The target is the multifunctional methyltransferase subunit Trm112.

Target sequence: MKLLSLNFLTCAAKACKVSAASFPLHPKDAELVEDDIEVNPQLLLNVLPRLDWAALRTNATELGFPELPAEPPSAEQLQGDEKMLKDLHHLLMETQIMEGKLVCGNCGHEYAIREGIANFLLPSHLV

Starting binder: NLEEELRRKAREFLRALEEGDFEAAVRLLDIIQQLAAEAGTEEANRIFNRILRRLVRWLEENQ

Predicted complex (target, then binder):
């Protein structure tokens, strides 16, 4: 699954939906695959405003990427910083999680990832 | 039944993306995830994973 997908995922448990700790999910024992995708600066500029930046910073650090800035970069900052543009492209567009787990910060439930597919099924008493 | 409701919400999600309504699509993503968890089937989990991939692909394709 794309690393970008983590930015739109909360814990599947009904009881967790009211807790801020249910988002983002936290990768554990992750095995990453990196694709080679042509950089599209305009696409990246369109995607960034739609992200929860604090959640992205958290997941990036947990996965061993360089620390992201505290605030999302502006279009002007990206135009003037080729390294930042390439690093964000690599993180958001080229990075996939193939194996591992996603862990809820509220309930501790572990969602397995196998072959890039997450299992969000829960025991019936948690739904 | 839950699987029929899941498919209806998946169609609403795809329509929201076609209309460019990203915020509606994200809200529907949460609803679809909850329906899939309640259905508890491998088919429902595959539908949710497909919907999630579709959202990400839409972001990668749309300016």
């Amino acid at each position: 699954m794309k690393l970008l997908s983590l930015n739109f995922l909360t814990c599947a448990a009904k009881a967790c939906k009211v807790s801020a700790a249910s988002f983002p999910l936290h990768p554990k024992d992750a095995e990453l695959v990196e694709d080679d995708i042509e950089v599209n600066p305009q696409l990246l500029l369109n995607v960034l405003p739609r992200l929860d930046w604090a959640a992205l910073r958290t997941n990036a650090t947990e996965l061993g990427f360089p620390e992201l800035p505290a605030e999302p970069p502006s279009a002007e900052q990206l135009q003037g910083d080729e390294k930042m543009l390439k690093d964000l492209h690599h993180l958001l567009m080229e990075t996939q999680i193939m194996e591992g787990k996603l862990v809820c910060g509220n309930c501790g439930h572990e969602y397995a990832i196998r072959e890039g597919i997450a299992n969000f099924l829960l025991p019936s008493h948690l739904v | 039944n839950l699987e029929e409701e899941l498919r209806r919400k998946a169609r609403e999600f795809l329509r929201a993306l076609e209309e460019g309504d990203f915020e509606a699509a994200v809200r529907l993503l949460d609803i679809i995830q909850q329906l899939a968890a309640e259905a508890g089937t491998e088919e429902a989990n595959r539908i949710f994973n497909r919907i999630l991939r579709r959202l990400v692909r839409w972001l990668e394709e749309n300016q």

The structures and binding effects here are model predictions, and experiments might show something different.

The first trial is E60→D, in the binder's third helix, where E60 forms a salt bridge with the target's K2 and rests against M93. The predicted effect on affinity is about nil, so the starting design remains the incumbent, the best design so far. The shorter aspartate keeps the salt bridge but loses M93, apparently at little cost.

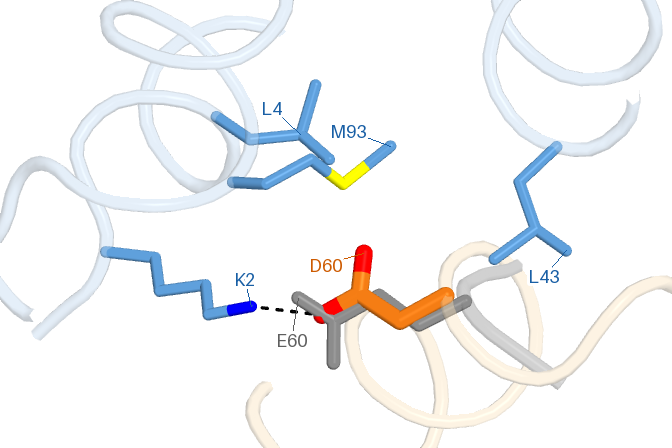
E60→D beside the target's K2, L4, L43 and M93, with the old side chain gray, the new one orange and target residues blue. Only one of the repeated predictions is pictured each time, with dashes for its possible hydrogen bonds; a bond that most other predictions lack is treated as absent in the text.

Next comes Q33→D/E38→I, in the second helix. Q33 hydrogen-bonds to the target's K17 and T10 backbone and touches A12, while E38 only grazes V127. Carrying both edits, the binder is predicted to bind far worse than the incumbent. It has no reliable modelled placement, so there are no new contacts to explain the loss.

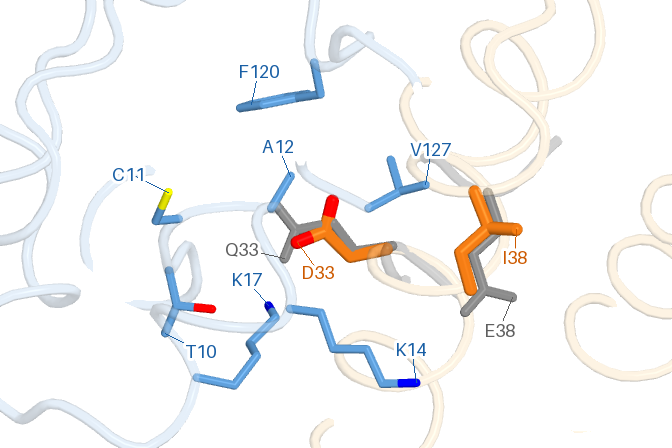
Q33→D/E38→I overlaid on the incumbent's pose, near the target's T10, A12, K17 and V127.

E42→Q removes a charge from a third-helix residue that just brushes the target's L121. The variant is computed to be about as strong a binder as the incumbent. Glutamine makes the same faint contact, suggesting that the charge matters little.

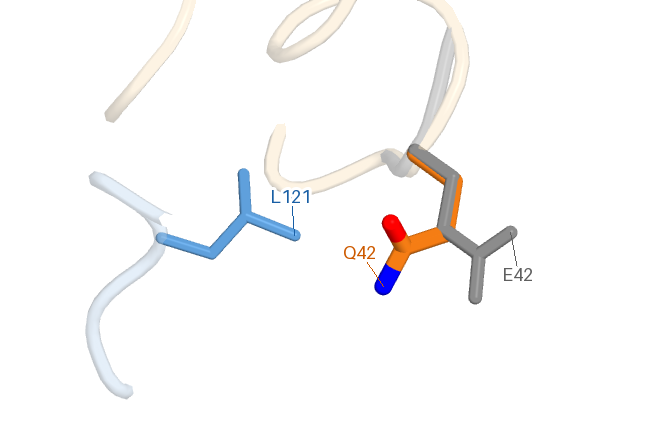
E42→Q next to the target's L121.

Q33→K/N45→Q changes the binder's link to the target's T10 along with N45, which hydrogen-bonds to the backbone of the target's A118 and F120 and lies against N119 and L121. The pair weakens predicted binding. K33 gives up K17 but adds hydrogen bonds to T10 and C11, while Q45 keeps the F120 bond and loses A118. Glutamine may be too long to fit this loop as asparagine does, though the trial cannot separate the edits.

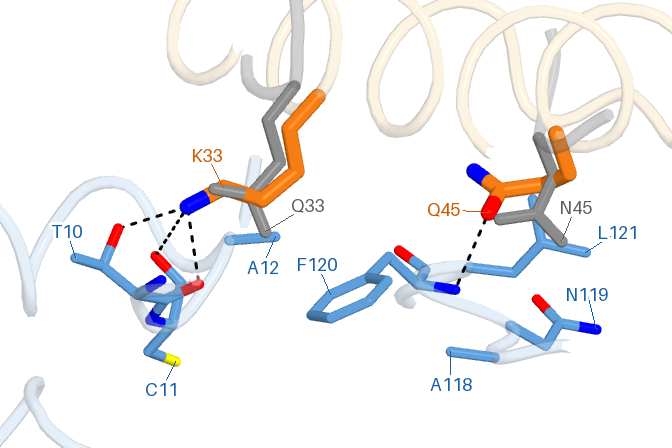
Q33→K/N45→Q among the target's T10, C11, A12, A118, F120 and L121.

In L52→M/Q63→M, the third helix's L52 sits against the target's S5 and L9, and the terminal Q63 hardly reaches the target's N46. The model flags a loss of affinity. Both methionines keep those partners, and the binder's E60 slips off M93. Branched leucine may fit better than flexible methionine, but the contacts offer no clear explanation.

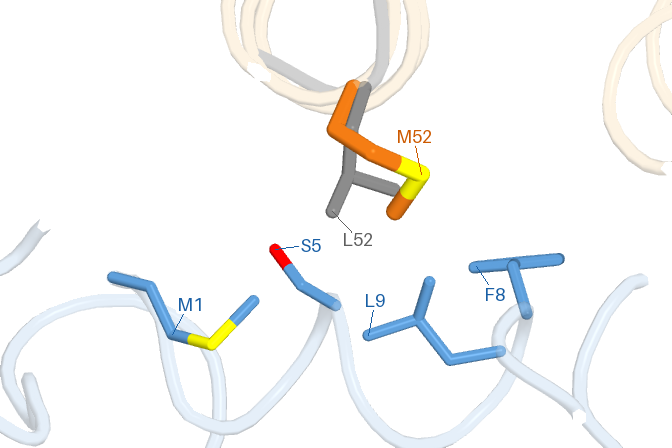
L52→M beside the target's S5, F8 and L9.

F22→W/N45→W enlarges both F22, which lies against the target's F8 and R50 from the second helix, and the loop-binding N45. With these edits, the binder is expected to bind far worse. W22 keeps its partners, while W45 touches the target's A12, F120 and L121 without either backbone hydrogen bond. Bulk is probably a poor substitute for those bonds, although W22 could share the blame.

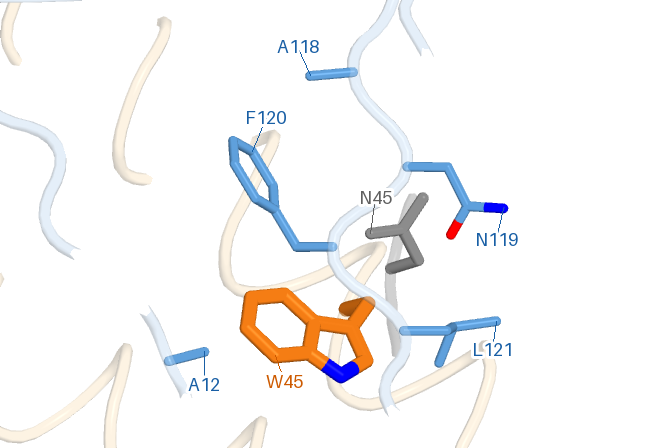
N45→W with the target's A12, A118, F120 and L121.

E60→Q neutralizes the glutamate that pairs with the target's K2 and touches M93. This variant is a stronger predicted binder and becomes the incumbent. Q60 hydrogen-bonds to K2, packs against K2 and M93, and adds a hydrogen bond to the target's L92 backbone. The likely reason is that an amide can donate to a backbone carbonyl, which neither glutamate's nor aspartate's carboxylate can do.

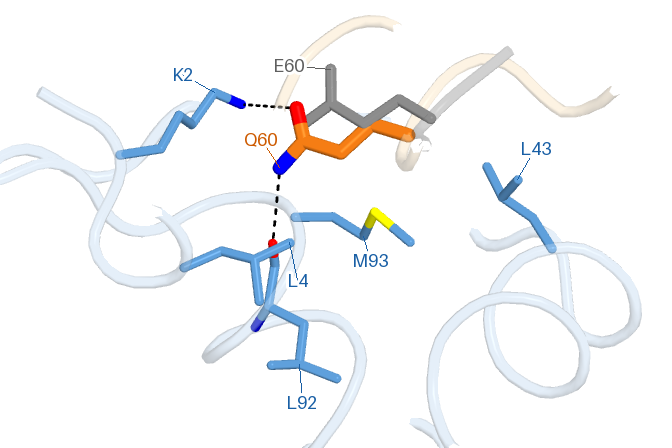
E60→Q among the target's K2, L92 and M93.

Q34→P/E38→R alters the second helix, where Q34 leans on the target's K17 and E38 skims V127. The edits leave predicted binding about where it was, and the incumbent stays. P34 loses K17 and only grazes A12, while R38 settles against V127 and the binder's V26 and A37 meet the target's F8 and L122. These gains may offset the strain proline usually puts on a helix.

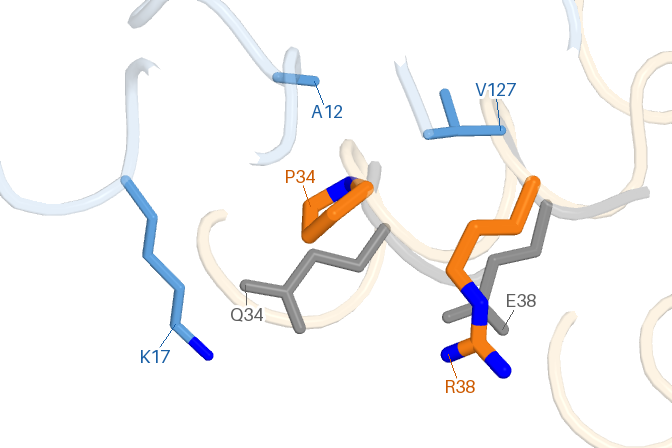
Q34→P/E38→R near the target's A12, K17 and V127.

N49→M replaces a third-helix residue that touches the target's I117 and hydrogen-bonds to the A118 backbone. The prediction shows no real change in affinity. Methionine drops the hydrogen bond and lies against I117, A118 and F120, so nonpolar contact seems an even trade here.

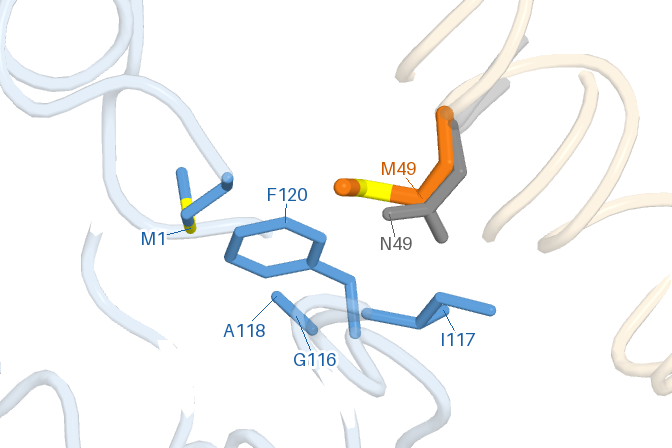
N49→M beside the target's I117, A118 and F120.

E42→D shortens the side chain at the fringe of the target's L121. Carrying it, the binder is modelled to bind much like the incumbent. The contact stays marginal, which probably explains the indifference.

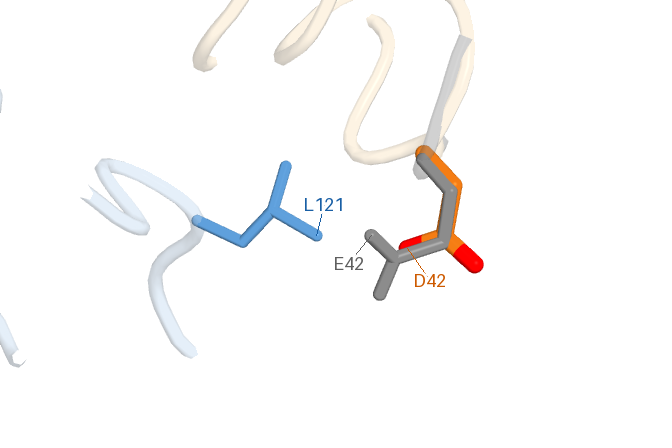
E42→D next to the target's L121.

F22→Q/A37→R swaps the ring that lies on the target's F8 and R50, plus a small second-helix residue touching V127. The variant is a weaker predicted binder than the incumbent. Q22 hydrogen-bonds to R50 but leaves F8, and the binder's W58 loses R50. R37 reaches the target's K14, L122 and A12 backbone. Lost aromatic packing may outweigh these additions, or arginine may sit poorly beside the positive K14.

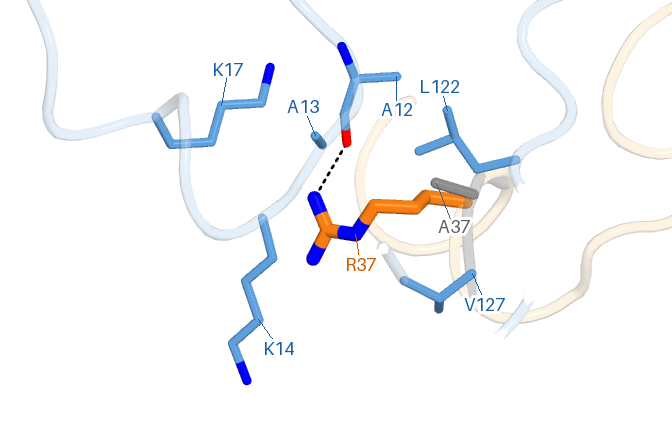
A37→R among the target's A12, K14, L122 and V127.

L55→A trims a third-helix leucine that rests on the target's F8. Predicted binding is essentially unchanged. Alanine makes no lasting contact with the target, but the binder's V26 now meets F8 and may make up the difference.

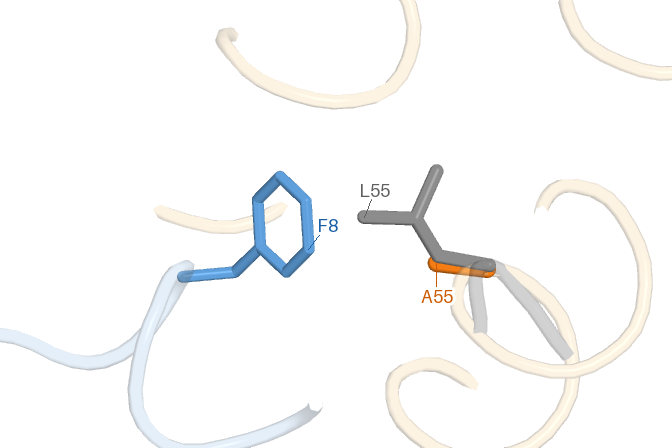
L55→A facing the target's F8.

E38→T/L59→R changes E38, at the edge of the target's V127, and L59, another third-helix leucine against F8. The model flags a large loss of affinity. The variant cannot be placed on the target with confidence, so any reason is a guess. Arginine would bring a charge to a nonpolar patch near the target's positive R50, but threonine, a poor helix former, may also contribute.

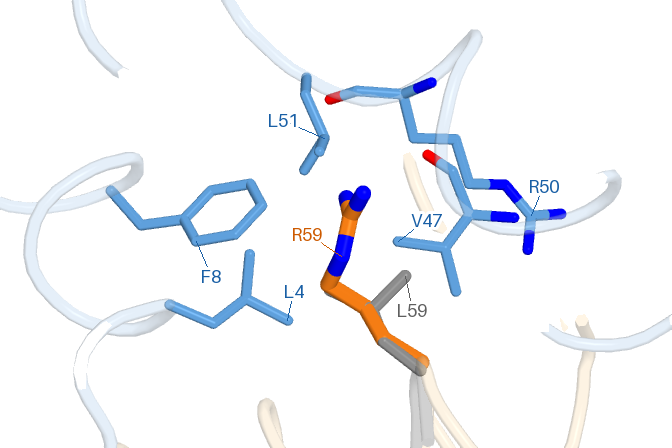
L59→R overlaid on the incumbent's pose, near the target's L4, F8, V47 and R50.

E42→K/F48→Y reverses the charge beside the target's L121 and adds a hydroxyl to F48, which packs from the third helix against L9 and F120. With both edits, the binder is expected to bind about as well as the incumbent. K42 stays peripheral and Y48 keeps the same partners, suggesting that the ring is what counts.

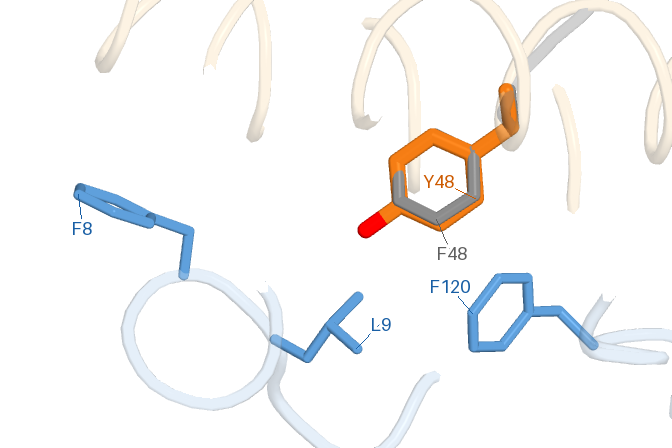
F48→Y beside the target's F8, L9 and F120.

F22→L/N45→H returns to the ring on the target's F8 and R50 and the asparagine bonded to the A118 and F120 backbone. This variant is a far weaker predicted binder. L22 loses F8, H45 loses the F120 hydrogen bond, and the binder's Q60 lets go of K2. Weakening several separate contact patches at once plausibly explains the drop, though neither edit is tested alone.

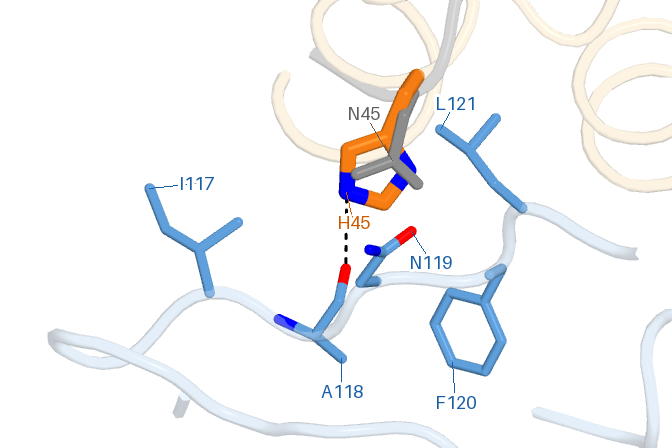
N45→H with the target's A118, N119, F120 and L121.

Q33→K/Q34→D edits neighbors in the second helix. In the incumbent, Q33 hydrogen-bonds to the target's T10 backbone and Q34 leans on K17. The pair strengthens predicted binding and is carried forward. K33 bonds to both the backbone and side chain of T10 and packs against A12 and F120, D34 forms a salt bridge with K17, and the binder's D30 also bonds to T10. The edits look complementary, with lysine reaching along the loop and aspartate matching a positive charge. K33's earlier loss may therefore owe more to Q45, though the background differs too.

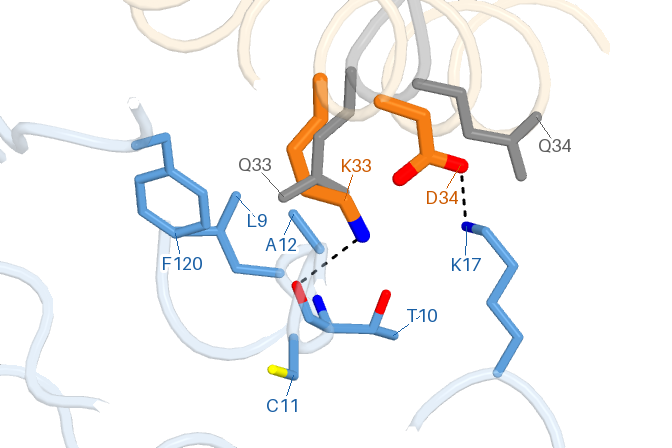
Q33→K/Q34→D among the target's T10, A12, K17 and F120.

The best design overall carries Q33→K/Q34→D/E60→Q. It is predicted to bind better than the start, with a confidently modelled interface.

Final binder: NLEEELRRKAREFLRALEEGDFEAAVRLLDIIKDLAAEAGTEEANRIFNRILRRLVRWLQENQ

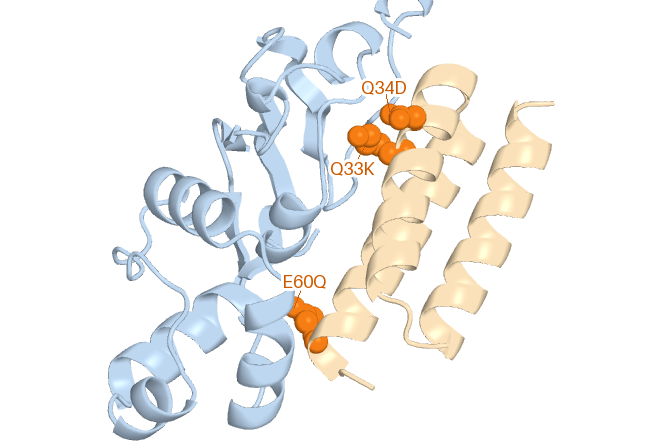
The final complex, with the target pale blue, the binder pale orange and side chains that differ from the start as orange spheres.

For this target, the predictions favor a nonpolar center with well-fitted polar contacts around it. The binder's F22, L52 and L59 cover the target's F8 and L9, W58 rests on R50, and an aromatic ring at binder position 48 meets L9 and F120. Around them, the model prefers asparagine at 45 for the target's A118 and F120 backbone, glutamine at 60 for K2 and the L92 backbone, and lysine at 33 together with aspartate at 34 for T10 and K17.

Binder position 42 tolerates either charge, 49 accepts methionine and 55 accepts alanine, all without predicted gain. The changes to avoid are larger side chains at 45, replacements for F22, arginine at 59 and aspartate at 33, with milder caution about methionine at 52. Each appears only alongside another edit, so these warnings are inferences.